# An antibody Fv against a GIY-YIG nuclease family protein

The binder covers a surface of helix, loop and strand on its target, a GIY-YIG nuclease family protein from the Patescibacteria group. The light chain (VL) lies across a helix and the neighbouring strand, while the heavy chain (VH) meets the end of that helix and the residues beyond it.

Target sequence: MYFVYLLQSEKDHQYYIGQTQDLSIRLEQHNAGTVRSTRHRTPFRLVGHETHPTRAEARWREYTLKRSAHQRKKFIEKLTHIPG

Starting Fv: VH: EVQLQESGPSLVKPSQTLSLTCSVTGDSITSNYWSWIRKFPGNKLEYMGYINAVGNTYYHPSLKSRISITRDTSKNQYYLQLNSVTTEDTATYYCARMPLAYWGQGTSVTVSS VL: DIVLTQSPATLSVTPGDSVSLSCRASQSVIMLLHWYQQKSHESPRLLIKYANQLVSGIPSRFSGSGSGTDFTLSINSVETEDFGMYFCQQRVGIPSTFGGGTKLEIK

Backbone model:
Amino acid sequence: MYFVYLLQSEKDHQYYIGQTQDLSIRLEQHNAGTVRSTRHRTPFRLVGHETHPTRAEARWREYTLKRSAHQRKKFIEKLTHIPG
Amino acid sequence: EVQLQESGPSLVKPSQTLSLTCSVTGDSITSNYWSWIRKFPGNKLEYMGYINAVGNTYYHPSLKSRISITRDTSKNQYYLQLNSVTTEDTATYYCARMPLAYWGQGTSVTVSS
Amino acid sequence: DIVLTQSPATLSVTPGDSVSLSCRASQSVIMLLHWYQQKSHESPRLLIKYANQLVSGIPSRFSGSGSGTDFTLSINSVETEDFGMYFCQQRVGIPSTFGGGTKLEIK
Repeated sequence: MYFVYLLQSEKDHQYYIGQTQDLSIRLEQHNAGTVRSTRHRTPFRLVGHETHPTRAEARWREYTLKRSAHQRKKFIEKLTHIPG
Repeated sequence: EVQLQESGPSLVKPSQTLSLTCSVTGDSITSNYWSWIRKFPGNKLEYMGYINAVGNTYYHPSLKSRISITRDTSKNQYYLQLNSVTTEDTATYYCARMPLAYWGQGTSVTVSS
Repeated sequence: DIVLTQSPATLSVTPGDSVSLSCRASQSVIMLLHWYQQKSHESPRLLIKYANQLVSGIPSRFSGSGSGTDFTLSINSVETEDFGMYFCQQRVGIPSTFGGGTKLEIK
């Protein structure tokens, strides 16, 4: 099971999108300040995620979200309205 | 071996500021994130907040107006400051490196006039 | 806040019994759920991390299962040193929260 996930920084209120096989470990890595690209933006909350059965599908989804503002906006809107 | 030890007063008057120190040995406080947790009478645990490897903090929303977590990397210590305490802040206070199972022994703090 | 509801509040057993303790979350915490034991006058001790990962040095009679909202801590053949309080914790939501605990006591 592969995850495409959405975080929100409590510091700057902006989003971060990533992909991982282990969402629990990855969230802890971000918030520990050990991920260089996000360490200046901690703490993060997990807003939501999508699951994909294959790595290829998850990587393609992540790629699409990073390159399409329209798809990224829809992804964020979907996850920010899901009751936890 | 990672060890954490809380220190500070055991008695604080209402409206005063509670100040606690966590002394860390066996790990650098710049290598992970470091938490304060308290246990109320009646065994209720509350996660108060943390300071992470780069010095960024997270605070429980109900405490955000009166909590501060800071550090001194040269002493390998981090600190809890809780302002305007009331008797409802009476608890055992723990410092901890989460989730890797390193907790201090805890320090009992009573808020009483 | 994500509420963690632990049941039962108290579980009375005889050494040698096998038991299960429940932790239910008010919303999904995925696998970011941890189990702690706390005996009288001691600090909490992490038993299980990430729902099902046994911590090094914890006896193999302890195990964790579940994902999403429904989690179980199991103790196969309870020993006398196992009596005490058990807490679950989630670290997905803000704030991070603990369950109210289950007291494991001798029958």

Numbering is sequential along each chain. Binder residues are marked VH or VL, and unmarked residues belong to the target. All structures and outcomes here come from computation rather than measurement. Each round makes substitutions in the reference, the best design so far, and is compared with it.

## Around N31, A32 and the helix face

In round 1, with VH Y50P, predicted binding goes down. The CDR-H2 tyrosine only grazes N31 and P43, and the variant cannot be placed reliably on the target. Proline removes a backbone NH and restricts the chain, so it may distort the strand that supports this loop.

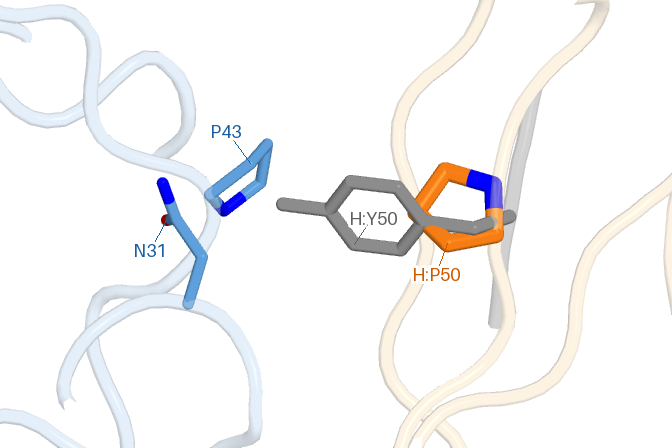
VH Y50P overlaid on the earlier pose near N31 and P43, with the old side chain gray, the new one orange and target residues blue. Here and below, any dashes link polar atoms that lie close in one sampled model; a bond that most other predictions lack is treated as absent in the text.

Round 2's VL Y50F, compared with the reference, produces looser predicted binding. This CDR-L2 tyrosine rests against S24, I25 and E28, and with phenylalanine the binding mode becomes uncertain. Only the hydroxyl is removed, which suggests that it matters beside this partly polar helix face.

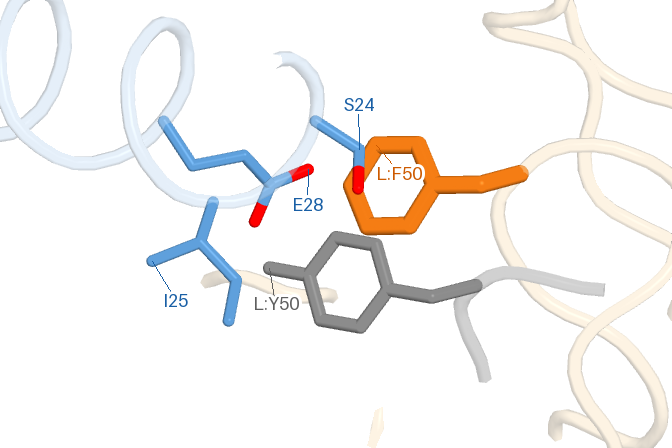
VL Y50F beside S24, I25 and E28.

Round 3 evaluates VH N52K with VH Y58T, and the result is modelled as a looser binder. In CDR-H2, VH N52 hydrogen bonds to T42 and the N31 backbone and touches A32, while VH Y58 leans on P43. No dependable pose emerges. Lysine may be too long for the asparagine's bonds, or threonine too short to reach P43.

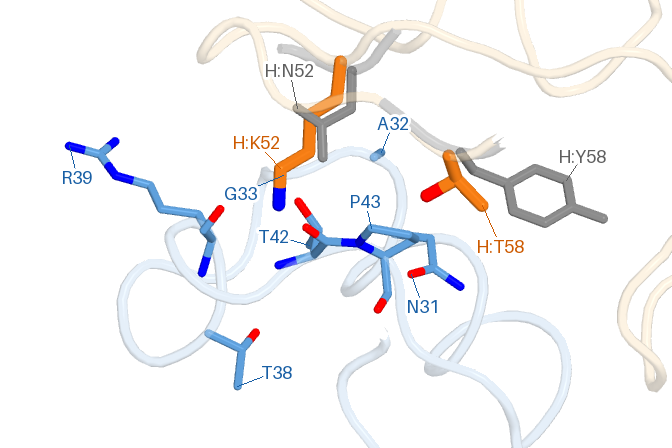
VH N52K and VH Y58T overlaid on the earlier pose near N31, A32, T42 and P43.

With VH N32D in round 4, computed binding goes up, and the variant becomes the reference. Both side chains merely brush A32 from CDR-H1, so local contacts do not explain the gain. Elsewhere, VL I94 picks up a contact with P43.

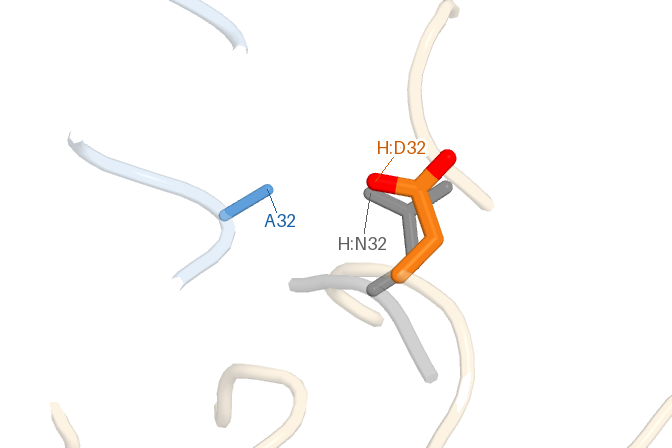
VH N32D beside A32.

## The light-chain loops and their heavy-chain neighbours

In round 5, VH D32M with VL I94Y produces looser predicted binding. VH D32 has little contact to lose, but VL I94 in CDR-L3 nestles among E10, P43, F44 and R45. The variant's position is unresolved. Tyrosine may crowd that site, although this pair cannot separate the two effects.

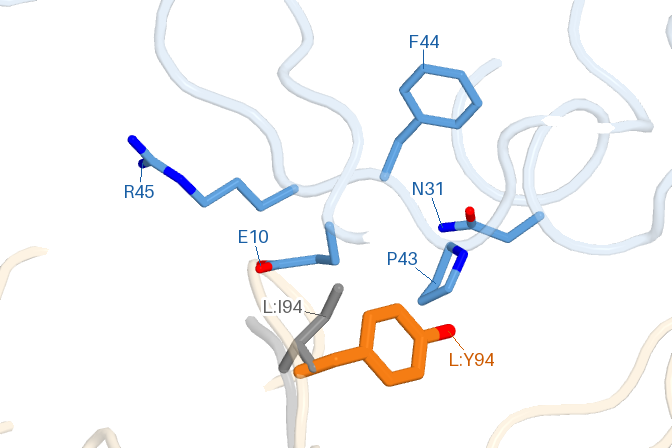
VL I94Y among E10, P43, F44 and R45.

Round 6 tests VH D32V with VL Y50L, and the variant is expected to bind far more loosely. It gives up the aspartate near A32 and the tyrosine over S24, I25 and E28, and yields no trustworthy complex. Leucine lacks both ring and hydroxyl, though the valine may share responsibility.

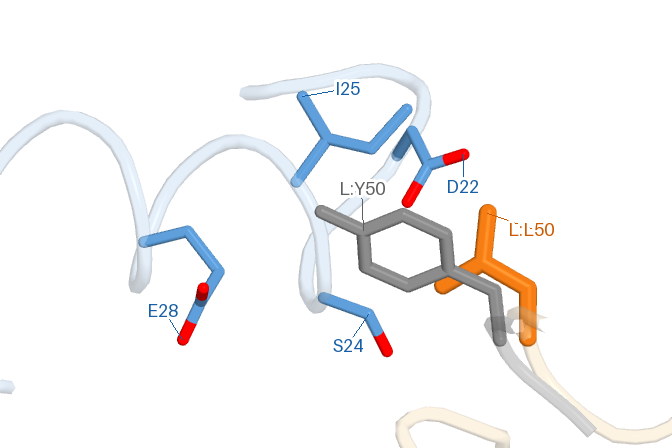
VL Y50L overlaid on the earlier pose near S24, I25 and E28.

With VL I94Q in round 7, predicted binding falls sharply, and the model finds no convincing arrangement. In this reference, a flexible amide apparently cannot make up for the isoleucine's fit against E10, P43, F44 and R45.

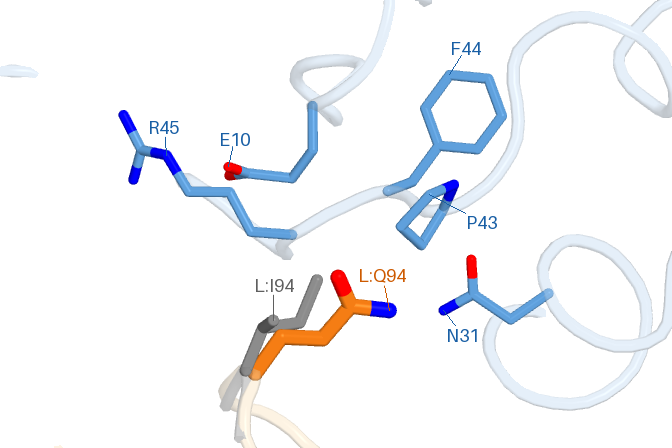
VL I94Q overlaid on the earlier pose near E10, P43, F44 and R45.

Round 8's VL Y50H produces looser computed binding. Histidine keeps the S24 contact but loses I25 and E28. VH P99 now touches E28, but S24 loses its contact with VL I30 and its hydrogen bonds to the backbones of VL M31 and VL L32. The smaller ring seems to let CDR-L1 shift against the helix.

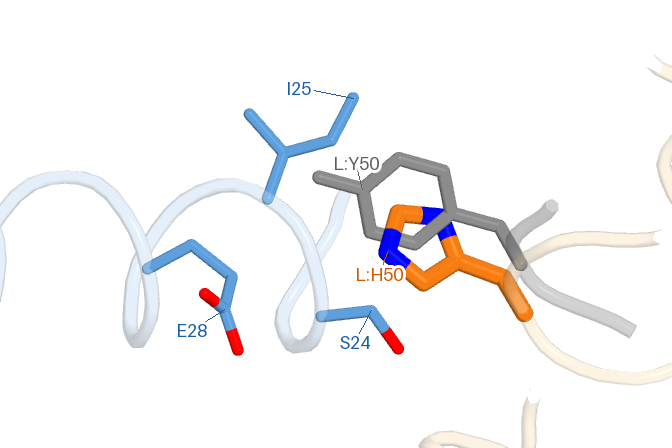
VL Y50H beside S24, I25 and E28.

## The rim from R39 to R45

Round 9 evaluates VH V54L, which is modelled as a looser binder. The CDR-H2 valine sits against R39, whereas the leucine variant has no well-defined placement. Both are hydrophobic, so the likely difficulty is leucine's extra length or different branching.

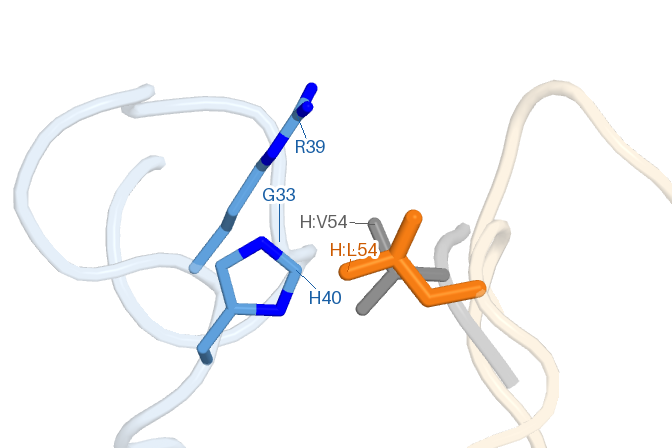
VH V54L overlaid on the earlier pose near G33, R39 and H40.

With VL I94Y alone in round 10, predicted binding drops steeply, and the pose is again uncertain. The site formed by E10, P43, F44 and R45 may be too cramped for an aromatic ring. This substitution could by itself account for the loss in round 5.

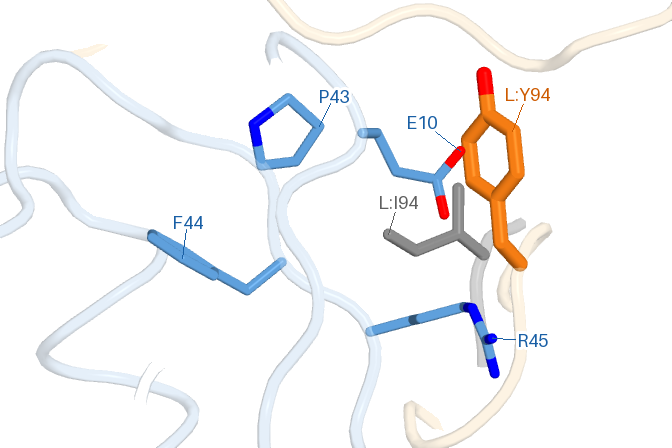
VL I94Y overlaid on the earlier pose near E10, P43, F44 and R45.

In round 11, VH N52F with VH Y58Q produces far looser predicted binding and no reliable structure. Phenylalanine's side chain cannot hydrogen bond to N31 or T42, and glutamine offers P43 no ring to lie against. As in round 3, either change could be responsible.

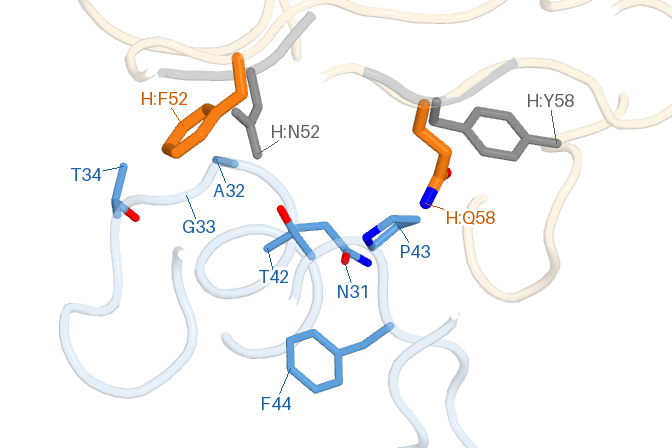
VH N52F and VH Y58Q overlaid on the earlier pose near N31, A32, T42 and P43.

## Around L23, S24 and E28

Round 12 tests VH Y33M with VL L32R, and the variant is expected to bind more loosely. VH Y33 in CDR-H1 hydrogen bonds to E28 and touches A32. VL L32 in CDR-L1 lies against S24, L27 and E28, with its backbone bonded to S24. The new contacts cannot be assigned with confidence, but methionine lacks the hydroxyl and arginine may be too bulky, despite a charge that complements E28.

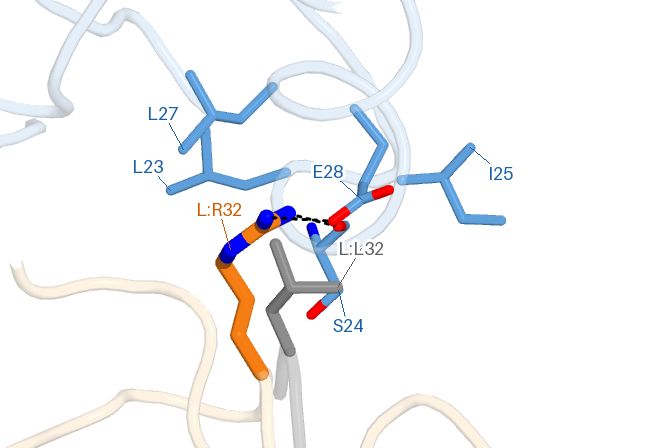
VL L32R beside S24, L27 and E28.

With VH P99I in round 13, computed binding goes up, and the variant becomes the reference. The CDR-H3 proline makes no steady contact, whereas isoleucine reaches E28. VL Y50 gains a hydrogen bond to E28, VH Y33 adds close contact with it, and VH V54 touches H40, although VL V92 loses L46. Filling the space beside the glutamate plausibly helps position it for its polar partners.

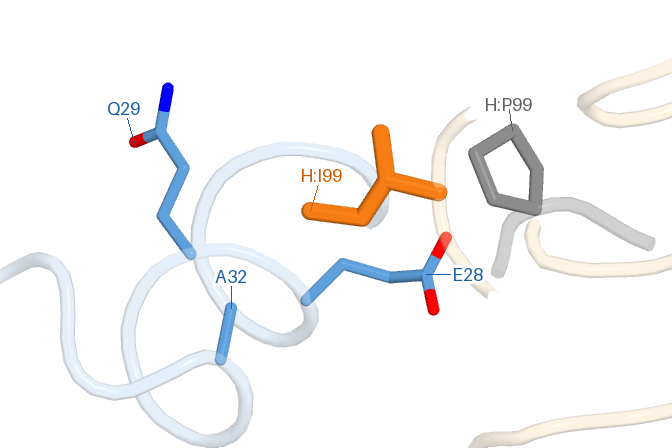
VH P99I beside E28, Q29 and A32.

In round 14, VL I30L with VL V92L produces looser predicted binding. VL I30 in CDR-L1 touches L23, S24 and L46, but its replacement keeps only L23. In CDR-L3, VL position 92 trades L27 for L46, and the VL L32 backbone loses its bond to S24. Shape seems to matter here as well as hydrophobicity, though neither substitution is isolated.

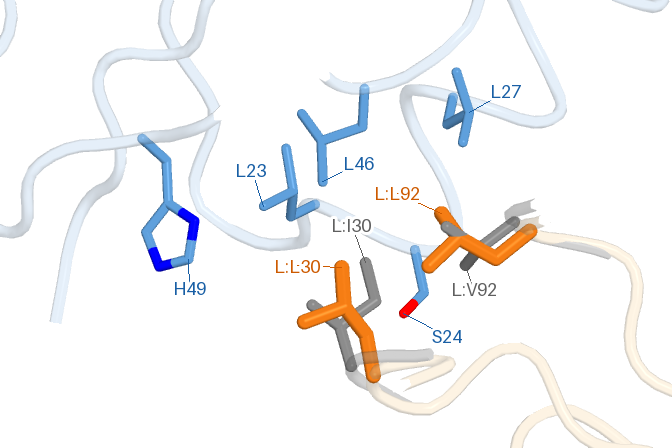
VL I30L and VL V92L near L23, S24, L27 and L46.

Round 15 evaluates VL L32N with VL I94Q, and the result, modelled as a tighter binder, becomes the reference. VL N32 gives up the leucine's L27 contact and keeps the backbone bond to S24, adding hydrogen bonds to E28 and the S24 backbone. VL Q94 exchanges the isoleucine's packing for a hydrogen bond to the F44 backbone. Some close contacts disappear: VH Y33 with E28, VH V54 with H40, and VL I30 with S24.

The new hydrogen bonds presumably outweigh these losses. VL I94Q alone fared far worse in round 7, so its effect may depend on VL N32, VH I99 or both. Neither substitution in the pair can be credited separately.

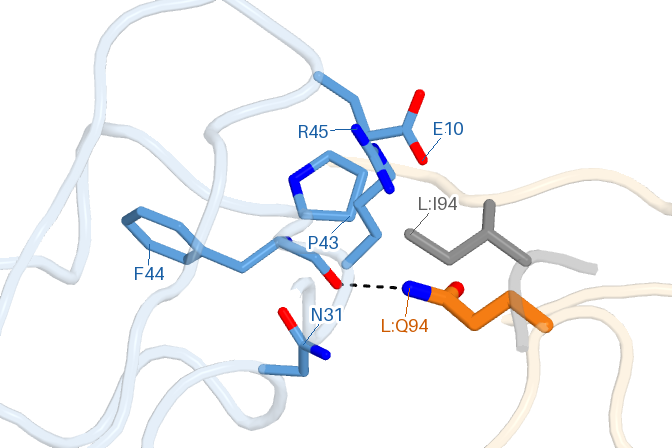
VL I94Q among E10, P43, F44 and R45.

With VL I30R in round 16, predicted binding falls a long way. The isoleucine rests on L23, and the arginine variant cannot be confidently positioned. A long, charged side chain is probably a poor match for this hydrophobic patch.

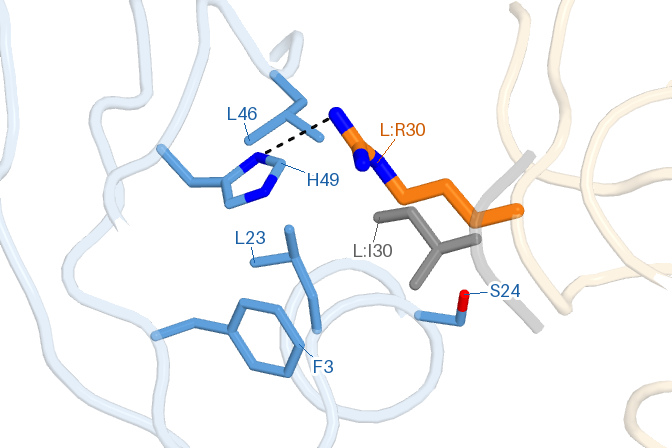
VL I30R near F3, L23, S24 and L46.

## What the target wants

The best design is that of round 15, carrying VH N32D, VH P99I, VL L32N and VL I94Q. Its interface is modelled confidently, and it is predicted to bind far better than the start.

Final Fv: VH: EVQLQESGPSLVKPSQTLSLTCSVTGDSITSDYWSWIRKFPGNKLEYMGYINAVGNTYYHPSLKSRISITRDTSKNQYYLQLNSVTTEDTATYYCARMILAYWGQGTSVTVSS VL: DIVLTQSPATLSVTPGDSVSLSCRASQSVIMNLHWYQQKSHESPRLLIKYANQLVSGIPSRFSGSGSGTDFTLSINSVETEDFGMYFCQQRVGQPSTFGGGTKLEIK

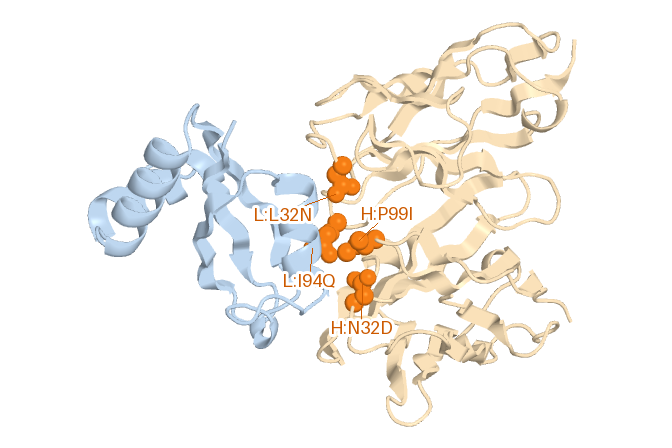
The final complex, with the target pale blue, the binder pale orange and side chains that differ from the start as orange spheres.

The predictions favor surrounding E28 with polar partners: hydrogen bonds from VH Y33, VL Y50 and VL N32, and a salt bridge from VL R91, with the hydrophobic VH I99 alongside. Nearby, S24 bonds to the CDR-L1 backbone, while the branched VL I30 and VL V92 cover L23 and L27.

Beyond the helix, they favor compact residues in CDR-H2. VH N52 and VH N56 hydrogen bond to T42, VH A53 pairs its backbone with that of A32, and VH V54 meets R39. Aspartate is preferred to asparagine at VH 32, for reasons the contacts leave open. Glutamine at VL 94 bonds to the F44 backbone, but is favored only in the company of VL N32 and VH I99.

The predictions argue against replacing VL Y50, and against proline at VH 50, leucine at VH 54, tyrosine at VL 94 and arginine at VL 30. Larger residues at VH 52 and arginine at VL 32 also look unpromising, though these appear only in paired substitutions.